The target is a putative pterin-4-alpha-carbinolamine dehydratase from Gammaproteobacteria. Its binding site lies mainly along one helix, which is faced here by the second and third helices of a 90-residue minibinder.

Target sequence: MSRTPLASQRELQDFLHQYPQWFVQDGRLHREYQFSGFVQAFGFMTRAALLAEAMNHHPDWSNSYNRVRIDLITHASGGITRLDMELAGKMEALAVCGSGVDC

Starting binder: SKKEKDDKEEYKKYYKEAIAMIKKLEAMIRKAEKKDDKAKFNKKLIKMLKDDIVIFYKQLNNPDLSPEELIELIKELQELIKLLEAIAKD

Here is the predicted structure of the unmutated complex.
């Protein structure tokens, strides 16, 4: 199976401009979300897990009460690919709807 | 007062709605379990869905649950049900 190509610098910069709370940390696409409480944080992770499974692309993440810390990388490619940016964009859409703020 | 009585009746309506939504979600999870579709509903994902239901019930059984928290819970339930319905159509 061929590996997904690494994101070009232009593709990555376009993503980071569109979603400025994401940034590159240790070669990974990183963000921390903060929700109103544990119910909202876990609900976000549950819905994100459904999307990740549908993509067959999964985050490296952790949760502490109302915080969710997320690192995205495509290990088979050795870096950030379109799959990481796609999942991050889907997570952004989920967070807007599930944060207690109007969609 | 009449306003306080109306607010209590509205809260009870939302509470019953939340219960009905959780029961719908439980039925959707049971259906997904029977499909045994690892591509969409593997064992780990089913467990996470069931854990979310436990969390929803614990929140709803909290006697100090505020009206704002109840509305937030209903929004969480709506978004999860909507996503599960979308995935089931694929």
């Amino acid at each position: 199976m061929s590996r997904t190509p690494l994101a070009s610098q232009r593709e990555l910069q376009d993503f980071l401009h569109q979603y400025p709370q994401w940034f590159v940390q240790d070669g990974r696409l990183h963000r921390e979300y903060q929700f109103s409480g544990f119910v909202q944080a876990f609900g976000f992770m549950t819905r994100a897990a459904l999307l990740a499974e549908a993509m067959n692309h999964h985050p490296d993440w952790s949760n502490s009460y109302n915080r969710v810390r997320i690192d995205l990388i495509t290990h088979a490619s050795g870096g950030i690919t379109r799959l990481d940016m796609e999942l991050a964009g889907k997570m952004e859409a989920l967070a807007v709807c599930g944060s207690g703020v109007d969609c | 007062s009449k306003k306080e009585k109306d607010d209590k009746e509205e809260y009870k309506k939302y509470y019953k709605e939340a219960i009905a939504m959780i029961k719908k979600l439980e039925a959707m999870i049971r259906k997904a379990e029977k499909k045994d579709d690892k591509a969409k509903f593997n064992k780990k994902l089913i467990k996470m869905l069931k854990d979310d239901i436990v969390i929803f019930y614990k929140q709803l059984n909290n006697p100090d649950l505020s009206p704002e928290e109840l509305i937030e819970l209903i929004k969480e339930l709506q978004e999860l049900i909507k996503l599960l319905e979308a995935i089931a159509k694929d």

The site runs from the target's Phe38 to Glu53. Its side chains are largely nonpolar, with Gln40, Thr46, Arg47 and Glu53 offering polar groups. All structures and binding outcomes here are computed, and none is measured in the laboratory. Each mutant is made from the running best, initially the starting binder, and is compared with it.

The first mutant is Asp52Leu. In the binder's second helix, Asp52 rests against the target's Phe42 and Thr46. The predicted outcome is a large loss of binding, and the model finds no reliable placement for the binder. Leucine would seem a natural partner for a phenyl ring, but the aspartate may supply a polarity or shape that it cannot replace.

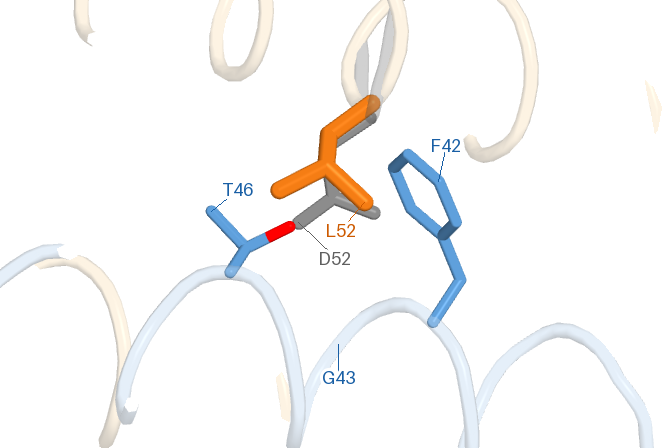
Asp52Leu, overlaid on the earlier pose, near the target's Phe42, Gly43 and Thr46, with the old side chain gray, the new one orange and target residues blue. Only one of the repeated predictions is pictured each time, with dashes for its possible hydrogen bonds; the discussion ignores those that don't recur across predictions.

In Met48Ile+Glu72Ser, the methionine being replaced lies across the target's Phe42, Met45, Thr46 and Ala49, while the glutamate, in the third helix, hydrogen-bonds to the target's Gln40. Engagement with the target likely fades sharply. No dependable complex emerges. Isoleucine branches near the backbone and may lack methionine's reach, although this mutant cannot separate the two changes.

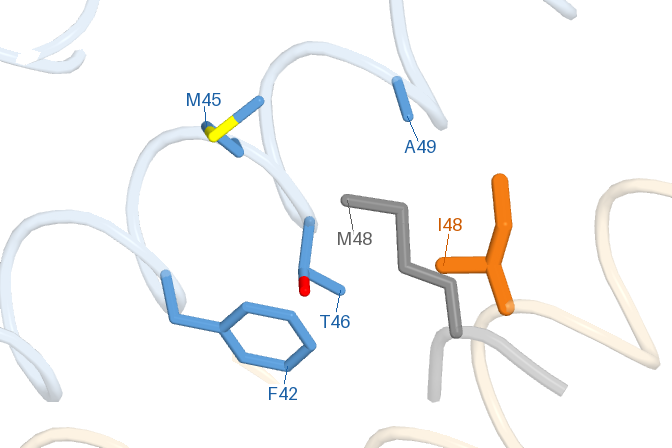
Met48Ile beside the target's Phe42, Met45, Thr46 and Ala49.

Glu79Asn+Ile87Gly alters the third helix, where Glu79 meets the target's Arg47 and Ile87 meets its Leu50. The result is likely a far poorer binder than the running best, and its position on the target is uncertain. Either change could be responsible: asparagine removes a negative charge near the arginine, while glycine removes a nonpolar side chain and tends to loosen a helix.

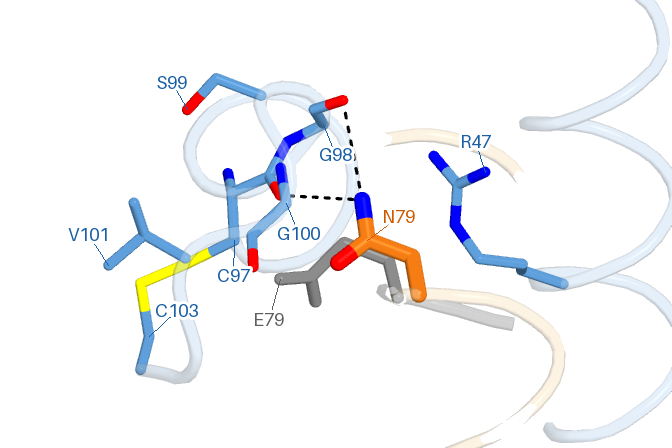
Glu79Asn with the target's Arg47 and nearby residues, including Cys97, Gly98 and Ser99.

Leu80Tyr replaces a third-helix residue that only grazes the target's Thr46, Arg47 and Leu50. Once it is in the sequence, affinity is expected to be much lower. The model cannot settle on a binding arrangement. Light contact need not mean spare room, and the leucine may occupy a space too tight for a tyrosine ring.

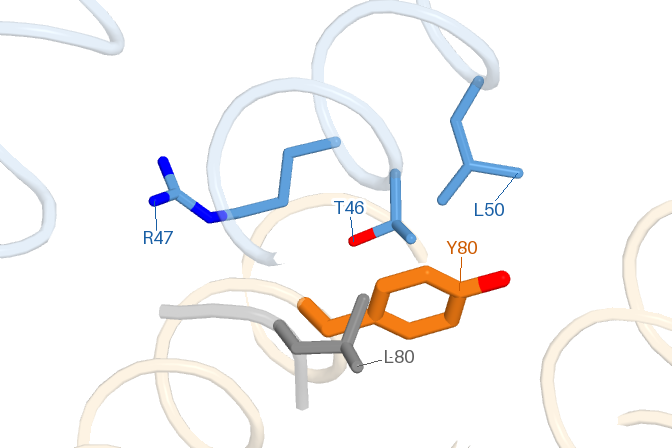
Leu80Tyr near the target's Thr46, Arg47 and Leu50.

Glu72Gln+Glu79Leu neutralizes the glutamates that face the target's Gln40 and Arg47, respectively. The prediction is a much worse binder. Gln72 touches Gln40 without the hydrogen bond, and Leu79 still leans on Arg47. The binder shifts, however, drawing its Leu45 away from the target's Ala49 and its Met48 away from Phe42 and Met45. Losing polar attraction on one helix may thus disturb packing on the other.

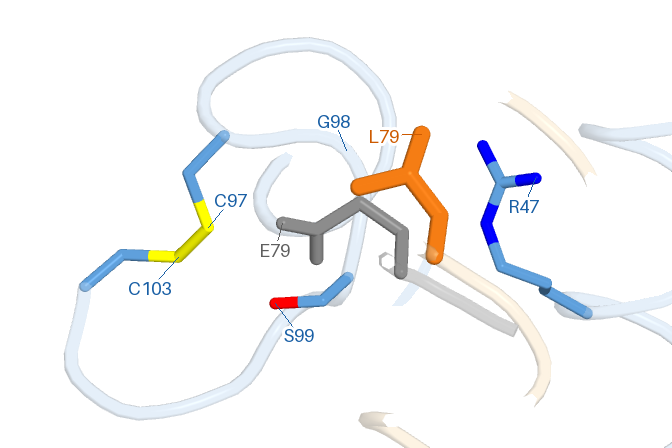
Glu79Leu with the target's Arg47, Cys97, Gly98 and Ser99.

Leu73Phe+Glu79Lys changes a third-helix leucine that brushes the target's Val39, together with the glutamate beside its Arg47. The computed outcome is a loss of binding. Phe73 remains marginal, while Lys79 reaches the target's Gly98 and Ser99 and brings a positive charge close to Arg47. The binder moves, and its Asn42 loses a hydrogen bond to the target's Glu53. Charge repulsion is a plausible cause, though the phenylalanine may contribute.

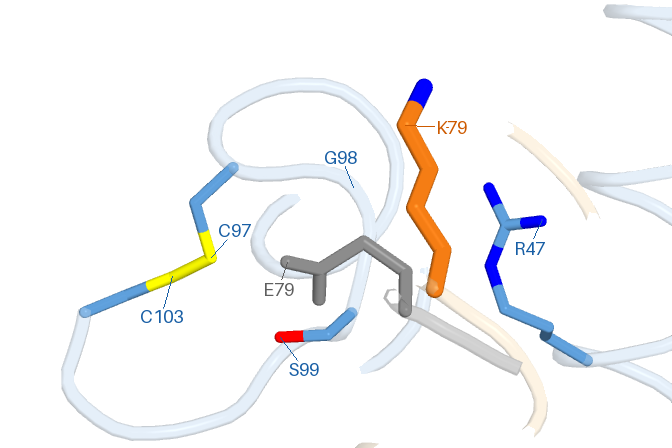
Glu79Lys with the target's Arg47, Cys97, Gly98 and Ser99.

Met48Tyr concerns the second-helix methionine that spans the target's Phe42, Met45, Thr46 and Ala49. This variant's engagement likely intensifies, and it becomes the running best. Tyr48 keeps Phe42, Thr46 and Ala49 but gives up Met45. Elsewhere, the binder's Glu79 gains a hydrogen bond to the backbone of the target's Ser99, and its Lys82 and Ala86 reach the target's Val101, while the bond from Glu72 to Gln40 lapses. A broad, rigid ring may seat the binder on this mostly nonpolar patch better than a flexible chain does.

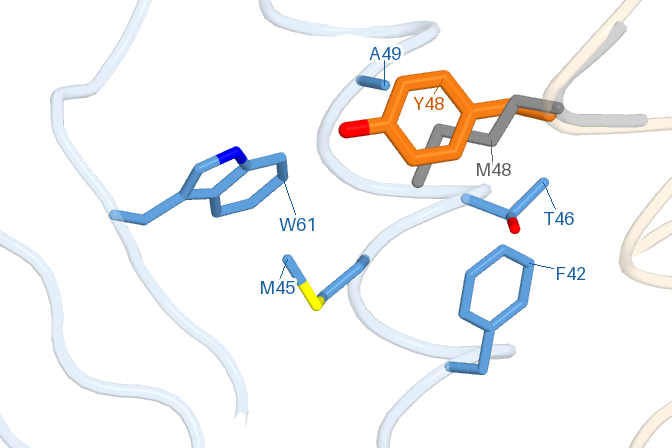
Met48Tyr among the target's Phe42, Met45, Thr46, Ala49 and Trp61.

Leu45Ile+Glu72Ser follows. In the second helix, Leu45 contacts the target's Ala49, Leu50 and Glu53, while Glu72 now hardly reaches the target's Gln40. This is likely a better binder than the running best, and both changes are carried forward with Tyr48. Ile45 keeps the leucine's partners and Ser72 restores a hydrogen bond to Gln40, although the binder's Lys82 loses a salt bridge to the target's Asp102. The gain may come from the bond, the altered packing or both. Serine's presence here also suggests that Ile48 was the main liability in Met48Ile+Glu72Ser.

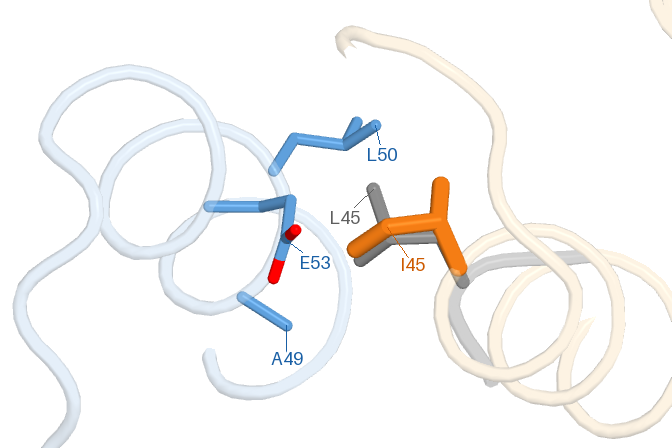
Leu45Ile beside the target's Ala49, Leu50 and Glu53.

Leu80Ile+Asp90Gln pairs the leucine skimming the target's Thr46, Arg47 and Leu50 with the binder's terminal residue, which has no lasting target contact. With these changes, predicted affinity is much lower, and no credible binding mode is found. Taken with Leu80Tyr, this hints that position 80 depends on leucine's particular shape, though an effect of Asp90Gln cannot be excluded.

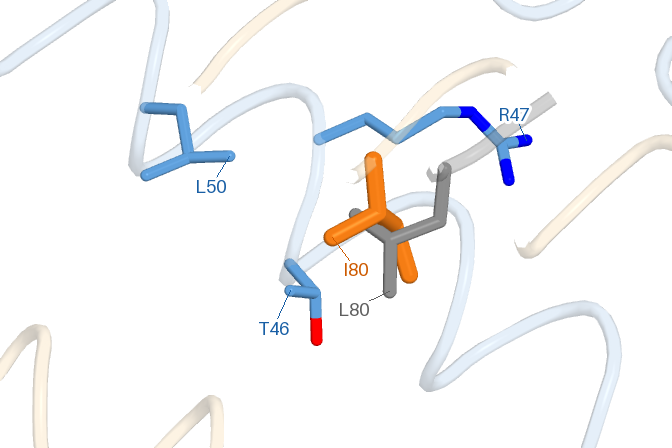
Leu80Ile near the target's Thr46, Arg47 and Leu50.

Asp52Ala trims the side chain lying against the target's Phe42 and Thr46. The model gives a far worse binder. Ala52 retains Phe42 but not Thr46. The binder's Tyr48 and Asp51 also lose Phe42, and its Ile45 loses Ala49, while its third helix picks up contacts with Gly43 and Thr46. Since neither leucine nor alanine serves, the aspartate may help to set how the second helix sits on the target.

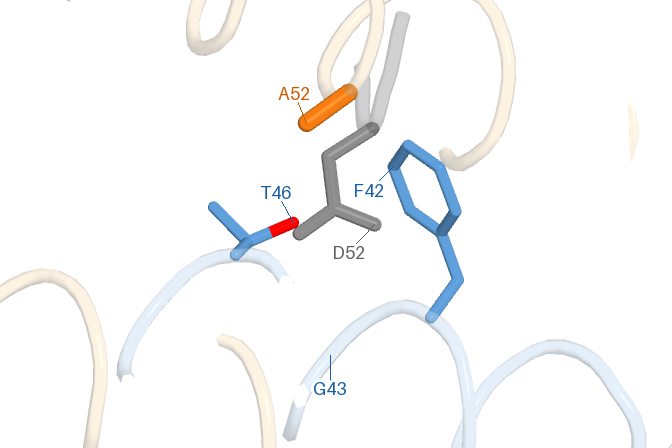
Asp52Ala near the target's Phe42, Gly43 and Thr46.

Glu76Asp shortens a third-helix residue that touches the target's Gln40 and forms a salt bridge with its Arg47. The modelled outcome is a large loss of binding, with no trustworthy structure for the complex. The charge is unchanged, so reach probably matters: a carboxylate held one methylene closer to the backbone may fall short of the arginine.

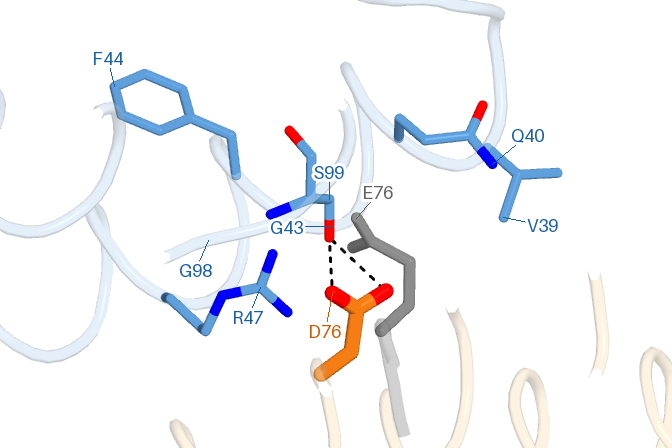
Glu76Asp with the target's Val39, Gln40, Gly43, Phe44 and Arg47.

Glu79Asp+Leu83Lys replaces two third-helix neighbors of the target's Arg47. Glu79 also contacts the target's Gly98, and Leu83 its Leu50. Engagement likely weakens greatly, and the binder's placement becomes doubtful. Lysine would put a positive charge on a nonpolar contact beside an arginine, and aspartate would shorten the acidic side chain. Either could account for the loss.

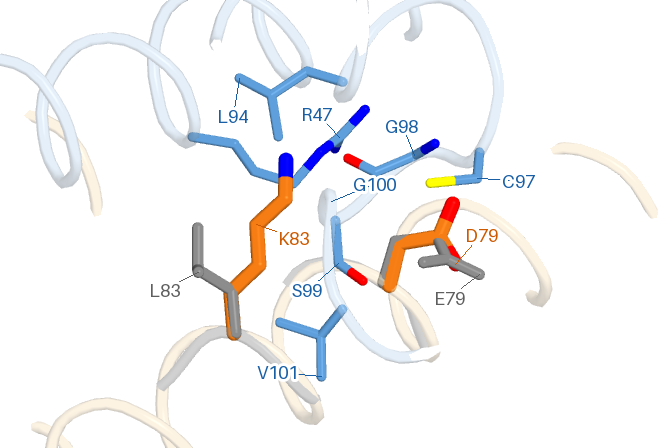
Glu79Asp+Leu83Lys, overlaid on the earlier pose, near the target's Arg47, Leu94, Cys97 and Gly98.

Glu85Gln removes a charge from a third-helix position that makes no sustained contact with the target. The mutant is likely on par with the running best and is not adopted. Gln85 stays clear of the target too, which probably explains why this charge matters little.

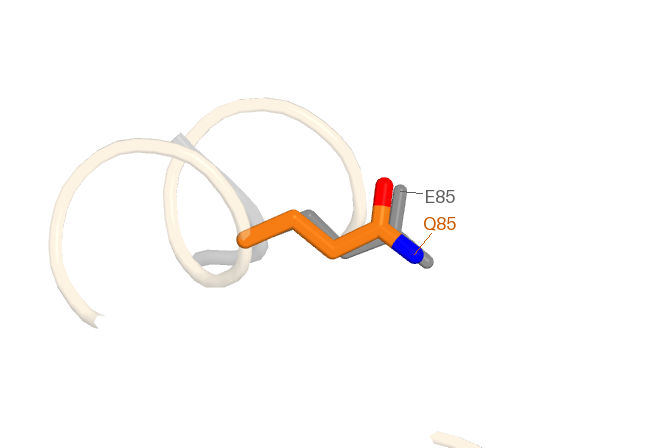
Glu85Gln, with no target residue near enough to be drawn.

Leu84Met changes a third-helix leucine that rests on the target's Leu50. With methionine in place, affinity is expected to be about the same, so the leucine stays. Met84 makes only glancing contact with Leu50, while the binder's Leu80 settles against the target's Thr46. The two small adjustments may offset each other.

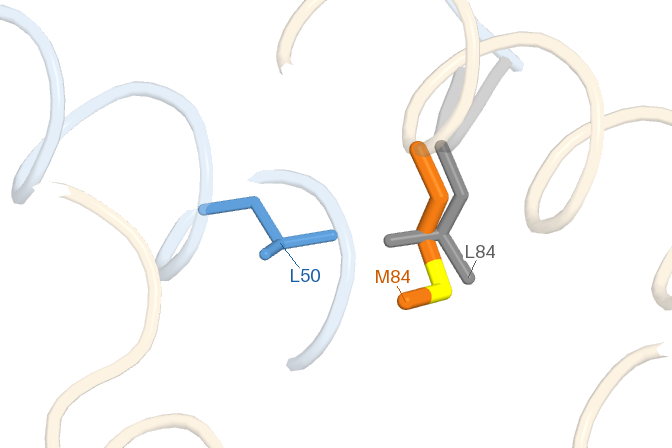
Leu84Met beside the target's Leu50.

Leu73Val+Glu76Leu alters the leucine at the fringe of the target's Val39 and the glutamate that meets its Gln40 and Arg47. The forecast is a much worse binder, for which no convincing pose appears. Leucine cannot form the salt bridge, so the result agrees with the reading of Glu76Asp, although Val73 may share the responsibility.

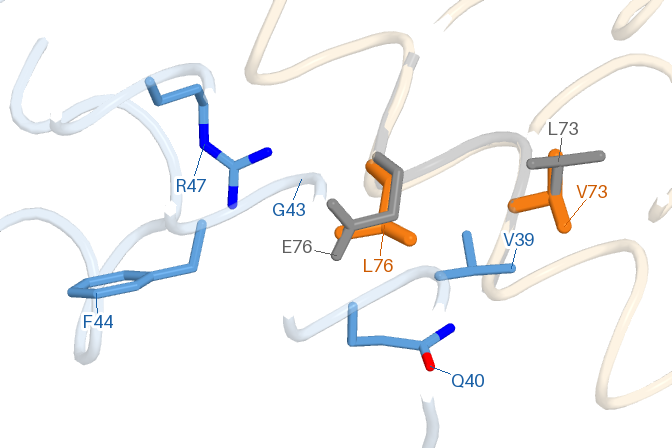
Leu73Val+Glu76Leu, overlaid on the earlier pose, near the target's Val39, Gln40, Phe44 and Arg47.

Asp52Phe+Gln59Met changes two second-helix residues, the aspartate against the target's Phe42 and Thr46 and a glutamine against its Val39. The predicted outcome is a loss of binding. Phe52 extends its contacts to the target's Leu50, and Met59 to its Phe38 and Phe42. However, the binder's Tyr48 loses Phe42 and Thr46, and its Ile45 loses Ala49. The new nonpolar contacts appear to come at the expense of established ones, though neither change is tested alone.

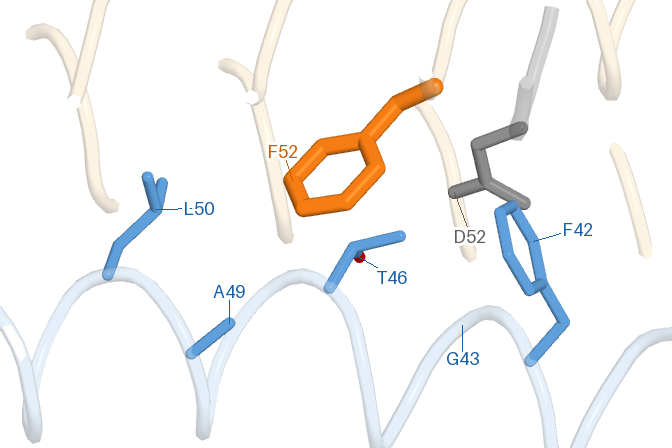
Asp52Phe among the target's Phe42, Gly43, Thr46, Ala49 and Leu50.

The best design overall is therefore Leu45Ile+Met48Tyr+Glu72Ser. It is predicted to bind better than the starting binder, and its interface is modelled with confidence.

Final binder: SKKEKDDKEEYKKYYKEAIAMIKKLEAMIRKAEKKDDKAKFNKKIIKYLKDDIVIFYKQLNNPDLSPEELISLIKELQELIKLLEAIAKD

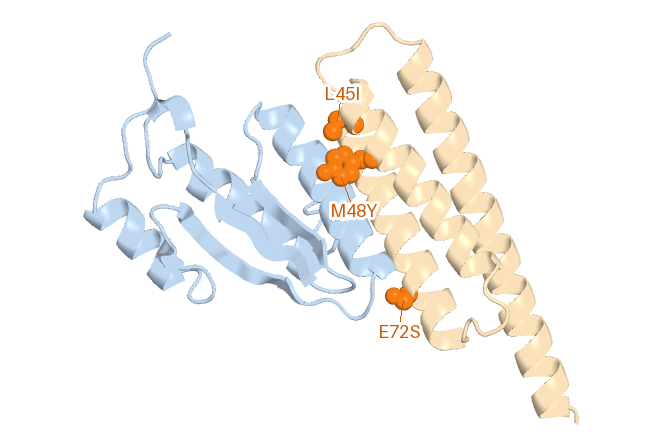
The final complex, with the target pale blue, the binder pale orange and the side chains that differ from the start as orange spheres.

Against this target, the predictions favor a binder that covers the nonpolar face of the site while keeping a few well-placed polar groups. On the binder's second helix, that means an aromatic tyrosine at 48 over the target's Phe42, Thr46 and Ala49, and an aliphatic residue such as isoleucine at 45 beside Ala49 and Leu50. Position 52 does best as aspartate despite its nonpolar surroundings, a preference the contacts do not fully explain. The binder's Ile55, Phe56 and Gln59 cover the Val39 end of the site, and its Asn42 hydrogen-bonds to Glu53 at the other.

On the third helix, the predictions favor a full-length glutamate at 76 to pair with the target's Arg47, and probably another at 79, although that position is only ever changed alongside others. Serine at 72 offers a hydrogen bond to the target's Gln40. Leucine is preferred at 80, and nonpolar side chains at 83, 84 and 87 cover the target's Leu50, with methionine tolerated at 84. The changes to avoid are those that shorten or neutralize the acidic residues facing Arg47, bring positive charge near it, add bulk at 80, or trade the binder's Asp52 for a nonpolar side chain.